# Nanobody variants against a Bacillaceae TNase-like domain-containing protein

Target sequence: MQPYFYNAECIGVTDGDTCTVKIDVGFGFSTIQKLRFLGVNTPERHVEGYEEATQFTEDKILNKEIIINTHKKDAFGRWLADIYYKEDDAYRSLNEDLLTNELAVVYK

Starting nanobody sequence, numbered sequentially: QVQLQESGGGLVQAGGSLRLSCAASGRIYSNAIFGWFRQAPGKEREFVAAISLSDGSTNYADSVKGRFTISRDNAKNTVYLQMNSLKPEDTAVYYCAALDFPSPLLKYEYWGQGTQVTVSS

Computed backbone of the complex, before any changes:
């Protein structure tokens, strides 16, 4: 069984901790899946910080190729995932960057 | 648990045709993706064609577009590669492969043992 790492393109951002991705599953085929970022919680719509967290996520991943590590589906049908994006020739964890920039809190 | 068996290879003159078959044994999910790959001596294995069982959509390598057609028979768990207008450059061992998805991101990969295609000039 292959590990749960995939090349993907972010095709939509719902908020700072949730996005829609087109995932390369092999042989030239893709699947569209909704991701929930593992271990973090960003402000909801109408809460202070929502726009900043959403914009940060959009700036880093929207319409860009990323690497994702998927874990399991949650109760709402979203895949819990770690998100890795490339910046300055290095990969960074978006999950960790949201916390480090005080745009998210740890999600219990 | 899934096994893939290729058949239909052989020797053919340039300009001729062959039809390869790939029969899957065991349980295959209805969203599986089948592919054909080939490997010529001294070269890396290369993608040829693929088909999704769920909706019949296909992908082809540029080198075979217009000459090769991939198709499926879901009732027989069999995938076919119709190869027309064959060239000596198509000479290779052809492998069937499958990606099977018990859930959208849980992927199992299977490979056949290969069938030799030889195109003489």
């Amino acid at each position: 069984m292959q590990p749960y790492f995939y090349n993907a393109e972010c095709i939509g951002v719902t908020d700072g901790d949730t996005c829609t991705v087109k995932i390369d599953v092999g042989f030239g085929f893709s699947t569209i899946q909704k991701l929930r970022f593992l271990g973090v919680n960003t402000p909801e719509r109408h809460v202070e910080g929502y726009e900043e967290a959403t914009q940060f996520t959009e700036d880093k991943i929207l319409n860009k190729e990323i690497i994702i590590n998927t874990h399991k589906k949650d109760a709402f049908g979203r895949w819990l995932a770690d998100i890795y994006y490339k910046e300055d020739d290095a990969y960074r964890s978006l999950n960790e960057d949201l916390l480090t920039n005080e745009l998210a809190v740890v999600y219990k | 648990q899934v096994q893939l068996q290729e058949s239909g290879g052989g020797l053919v003159q340039a300009g001729g045709s062959l039809r390869l078959s790939c029969a899957a044994s065991g349980r295959i999910y209805s969203n599986a993706i089948f592919g054909w790959f080939r490997q010529a001596p001294g070269k890396e294995r290369e993608f040829v064609a693929a088909i999704s069982l769920s909706d019949g959509s296909t992908n082809y390598a540029d080198s075979v577009k217009g000459r090769f057609t991939i198709s499926r028979d879901n009732a027989k768990n069999t995938v076919y590669l119709q190869m027309n207008s064959l060239k000596p450059e198509d000479t290779a061992v052809y492998y069937c492969a499958a990606l099977d998805f018990p859930s959208p991101l849980l992927k199992y990969e299977y490979w056949g043992q290969g069938t030799q295609v030889t195109v003489s000039s």

All structures and binding outcomes described here are computed predictions, not measurements.

## CDR1 and CDR3 beside the target's V25 and F27

The variant with G to A at position 35 is predicted to bind far more weakly than the starting design, which is the first baseline. Binder G35, in CDR1, lies at the edge of contact with target F27, and with alanine there the complex has no reliable model. The site may have too little room for even a methyl group.

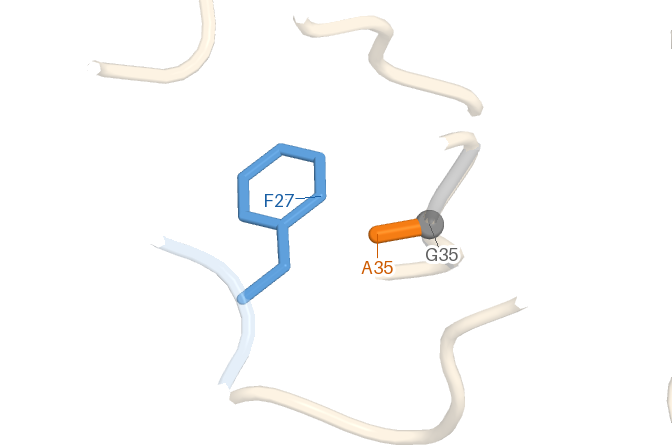
G to A at position 35 beside target F27, with the variant laid onto the earlier pose (old side chain gray, new one orange, target blue). The close-ups each come from a single predicted structure, whose polar contacts are dashed; the description keeps to bonds found in a majority of the models.

Bearing F to S at position 101, L to I at position 105 and K to G at position 107, the binder is expected to bind far less strongly. In the baseline CDR3, F101 rests against target V25, and K107 hydrogen-bonds to that residue's backbone. Binder L105 makes a backbone hydrogen bond to target Y6 and nestles among target Y6, I23, Q33, T70 and W79. No dependable pose emerges, and the loss cannot be assigned to any one substitution.

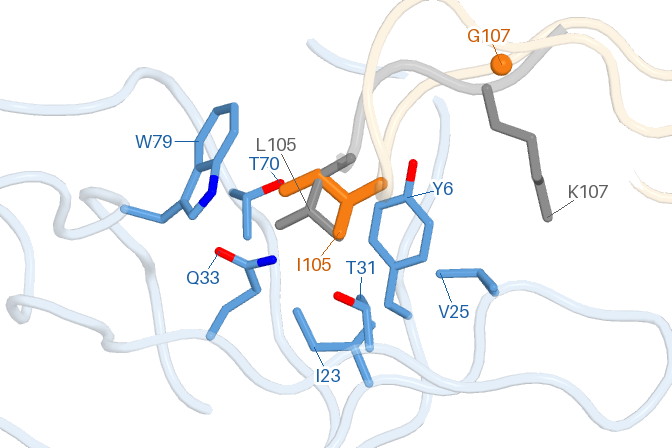
L to I at position 105 and K to G at position 107, with target Y6, I23, V25, T70 and W79.

## CDR3 between the target's V25 and W79

S to E at position 103 makes the binder bind better in the model. Binder S103 only grazes target W79, whereas glutamate lies against it and forms a salt bridge with target K73. The longer, negatively charged side chain probably helps by reaching both. This variant becomes the baseline.

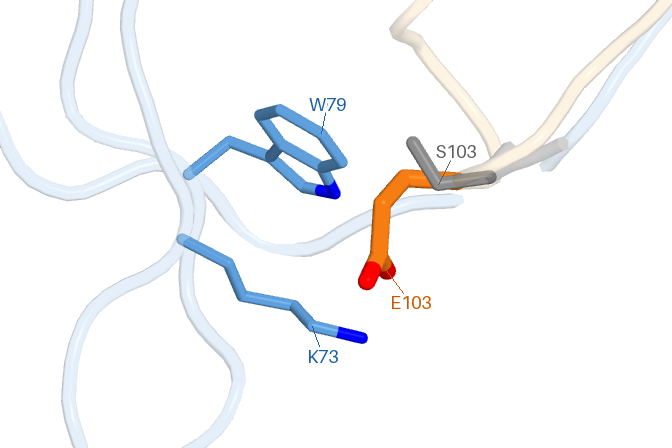
S to E at position 103, with target K73 and W79.

The variant combining A to N at position 98, F to Q at position 101 and E to Q at position 103 is dropped, with far worse predicted binding. Binder A98 only skirts target F27, but the other substitutions remove the ring beside target V25 and the charge paired with target K73. Either could matter, and no reliable complex is available to examine.

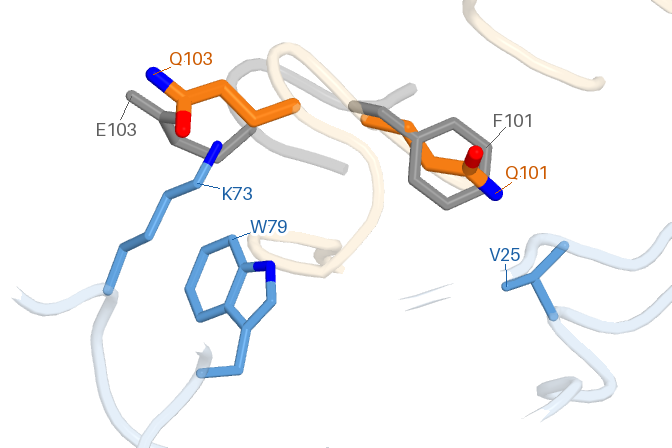
E to Q at position 103 and F to Q at position 101, with target V25, K73 and W79.

With F to E at position 101 alone, the computed binding is far weaker than the baseline's. A carboxylate replaces the ring that rests on target V25, and the binder finds no convincing placement. A charged group is probably a poor partner for this nonpolar side chain.

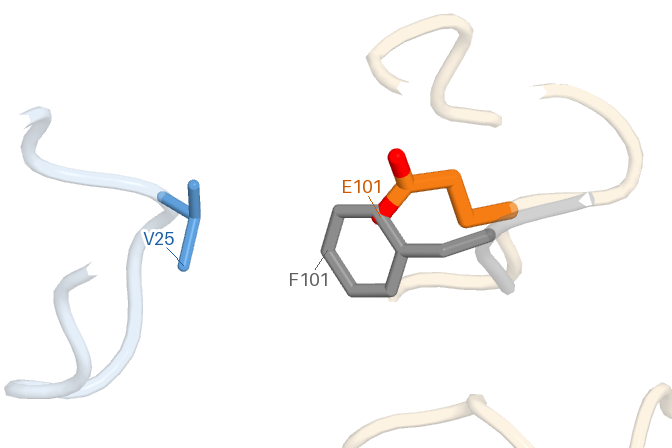
F to E at position 101, with target V25.

Bearing L to Q at position 99, L to F at position 105 and K to S at position 107, the binder is predicted to bind far less strongly. Binder L99 normally covers target G26 and F27. The variant makes that contact residue polar, puts a bulkier one beside target Y6 and W79, and shortens the one that bonds to the target's V25 backbone. It yields no trustworthy pose, and the three effects cannot be separated.

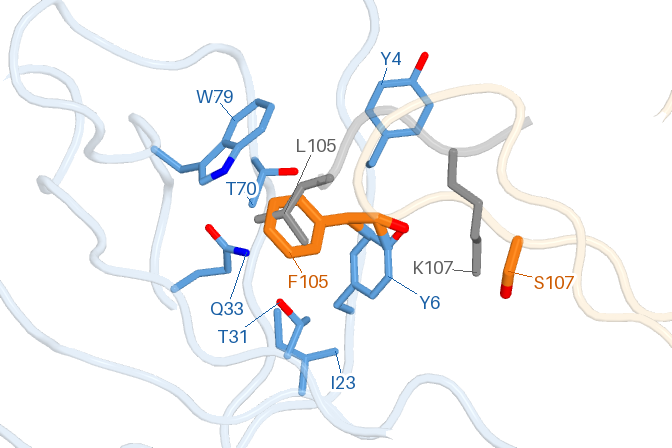
L to F at position 105 and K to S at position 107, with target Y4, Y6, I23, T70 and W79.

## CDR3 along the target's N-terminal segment

K to P at position 107 makes the modelled binding worse. Proline settles against target Y4 but gives up the lysine's hydrogen bond to the backbone of target V25. Having no hydrogen-bond donor, it apparently cannot compensate through nonpolar contact, and it may also constrain the loop.

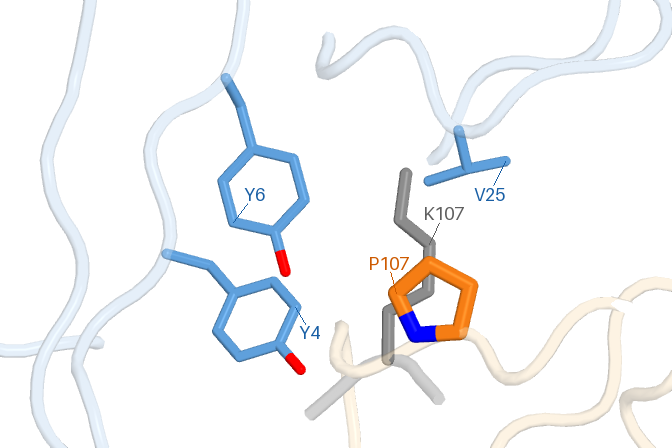
K to P at position 107, with target Y4, Y6 and V25.

The variant with K to R at position 107 is kept as the new baseline, with better predicted binding. Arginine retains the hydrogen bond to the target's V25 backbone, adds one to the backbone of target F5, and lies against target Y6 and V25. Its broad guanidinium group seems suited to bridging the two strands. The gain comes although binder E103 no longer rests on target W79, nor binder L105 on target I23 and Q33.

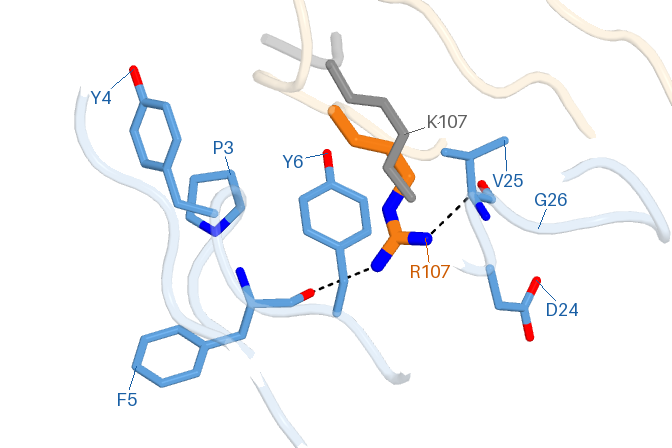
K to R at position 107, with target F5, Y6 and V25 among the residues drawn.

The variant with G to V at position 35, S to D at position 57 and L to Y at position 106 will presumably bind far more weakly than the baseline. Before the change, binder S57 just brushes target F29, and binder L106 sits against target P3 and Y4. Afterward no reliable complex forms in the model. Crowding at position 35 would fit the alanine result, but the other substitutions may contribute.

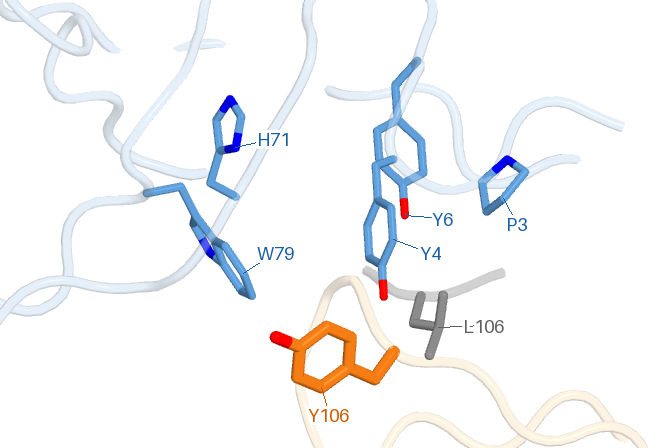
L to Y at position 106, with target P3, Y4, Y6, H71 and W79.

## CDR1 and CDR2 around the target's F27 and F29

Bearing S to Q at position 52, the binder has essentially unchanged predicted binding, so the baseline stands. Serine and glutamine at this CDR2 position both lean on target F29. The site appears to accept a longer polar side chain without benefiting from it.

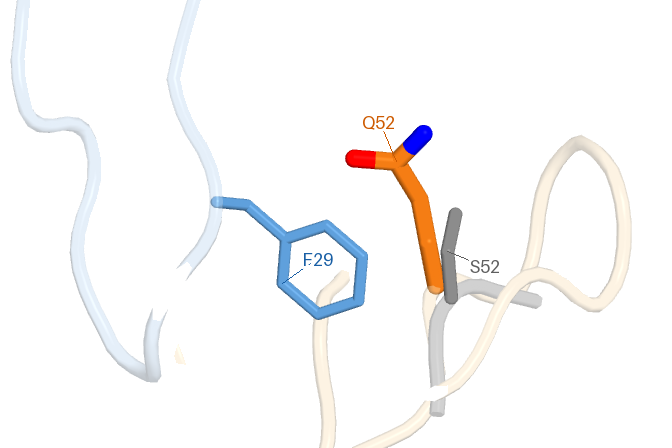
S to Q at position 52, with target F29.

T to G at position 58 makes little difference to the computed binding and is not carried forward. The threonine's faint contact with target F29 disappears, while binder L105 regains its contact with target I23. The side chain at position 58 seems to contribute little.

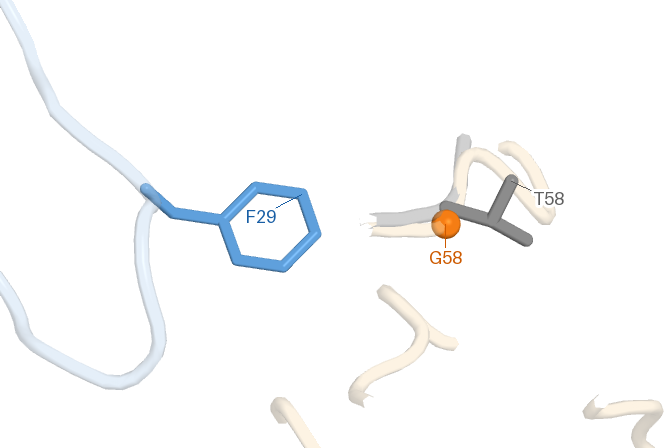
T to G at position 58, with target F29.

The variant with F to I at position 34 brings neither predicted gain nor loss, and the baseline is retained. Both side chains leave this binder residue in only marginal contact with target F27, so exchanging one hydrophobic group for another probably changes little at the interface.

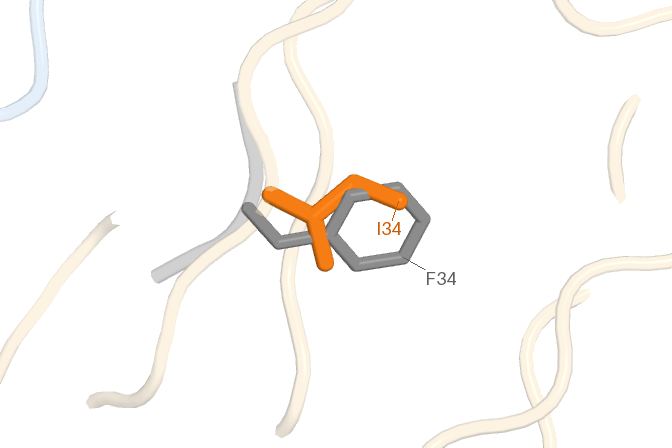
F to I at position 34, with no target residue close enough to be drawn.

The variant with G to M at position 35 is expected to bind far more weakly than the baseline. The glycine's slight contact with target F27 gives way to a complex that cannot be modelled reliably. Alanine and methionine each have this effect alone, suggesting that the space beside the target's ring must stay open, or that the binder's backbone needs glycine here.

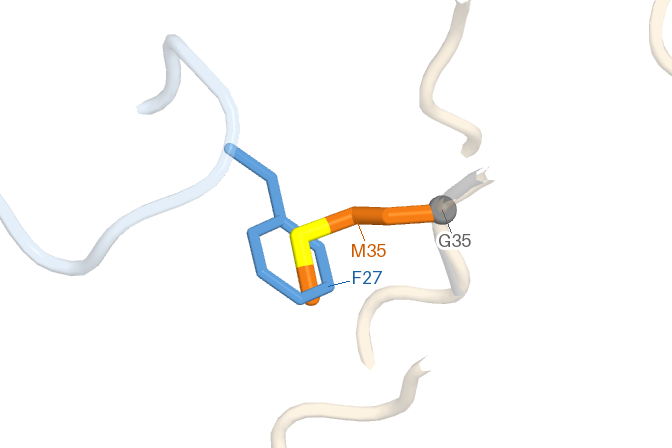
G to M at position 35 beside target F27, with the variant laid onto the earlier pose.

## CDR positions near the target's Y6, V25 and F29

Bearing F to Y at position 101, the binder is predicted to bind less strongly. In this baseline, binder F101 only lightly contacts target Y6 and V25. Tyrosine presses against Y6 and hydrogen-bonds to the V25 backbone, but binder R107 loses its own bond to that backbone. The new hydroxyl may displace the arginine from a more valuable interaction.

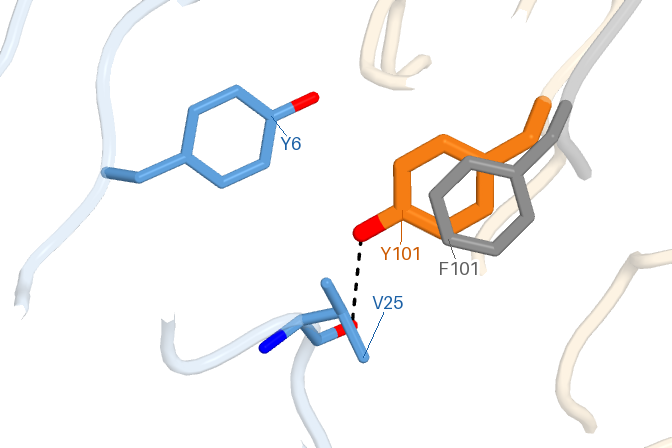
F to Y at position 101, with target Y6 and V25.

F to I at position 101 makes the predicted binding far worse. The light contacts with target Y6 and V25 are replaced by no dependable pose, a larger effect than such contacts explain. Hydrophobicity alone seems insufficient. Since tyrosine preserves a pose while isoleucine and glutamate do not, an aromatic ring may help shape CDR3.

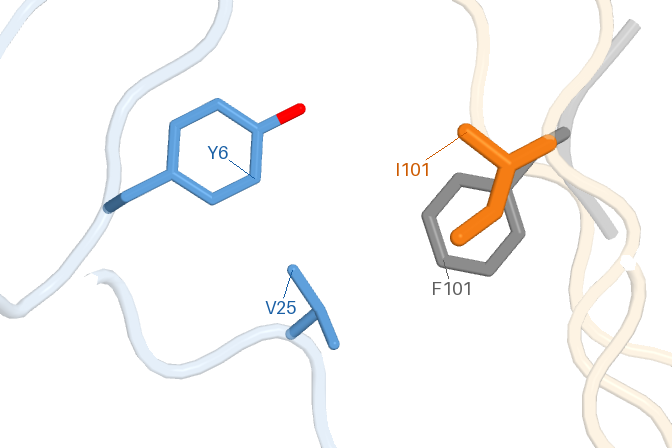
F to I at position 101, with target Y6 and V25.

The variant with Y to S at position 29, S to R at position 52 and D to N at position 100 is kept, with better predicted binding. Binder R52 rests on target F29, as serine did, and binder positions 29 and 100 make no lasting target contact before or after. Arginine can interact favorably with aromatic rings, but the contacts do not explain the gain, and no single substitution can be credited.

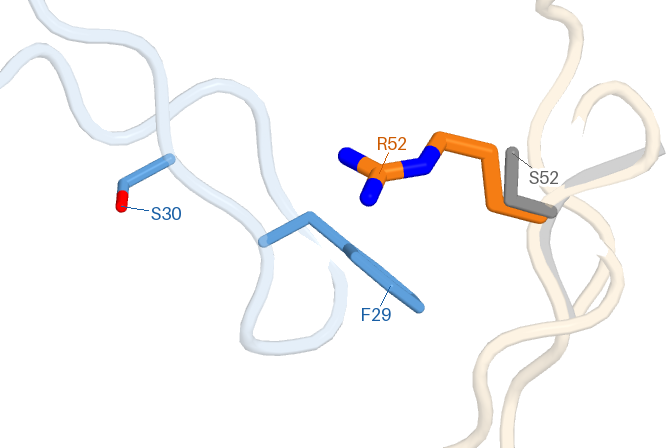
S to R at position 52, with target F29 and S30.

## The interface as a whole

This last variant is the best overall, with a confidently modelled interface and far better predicted binding than the starting design. It carries S29, R52, N100, E103 and R107.

Final nanobody sequence: QVQLQESGGGLVQAGGSLRLSCAASGRISSNAIFGWFRQAPGKEREFVAAIRLSDGSTNYADSVKGRFTISRDNAKNTVYLQMNSLKPEDTAVYYCAALNFPEPLLRYEYWGQGTQVTVSS

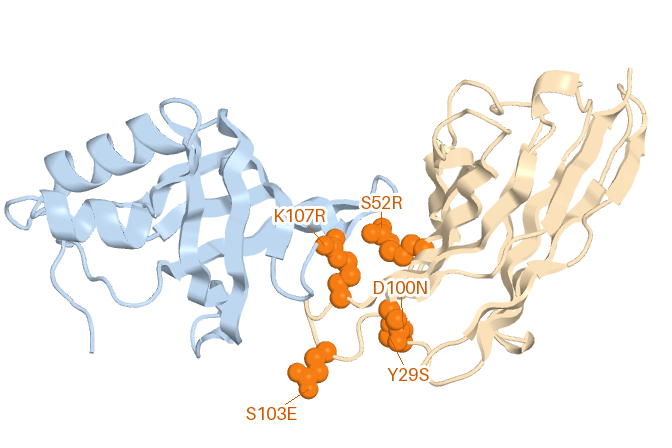
The whole final complex, with the target pale blue, the binder pale orange and side chains that differ from the start as orange spheres.

The predictions favor a nonpolar cradle for target F27, formed by binder I33, F37, F47, A50, A97 and L99. Beside it, binder N59 hydrogen-bonds to the backbone of target F27 and G28, while binder I33, R52 and N59 meet target F29. In CDR3, P104 and L105 cover target W79, L105 also meets target Y6 and T70, and L106 and Y108 rest on target P3. Most of these positions are not varied alone, so their importance is inferred from the models.

The clearest predicted preferences are for glycine at binder position 35, phenylalanine at 101, and arginine at 107, where a long hydrogen-bond donor reaches the backbone of target F5 and V25. Glutamate is favored over serine at 103, although its salt bridge to target K73 is not among the final model's main contacts. Binder positions 34, 52 and 58 tolerate the changes tried. The predictions argue against adding a side chain at 35, putting proline at 107, or replacing the ring at 101, even with a tyrosine that makes new contacts of its own.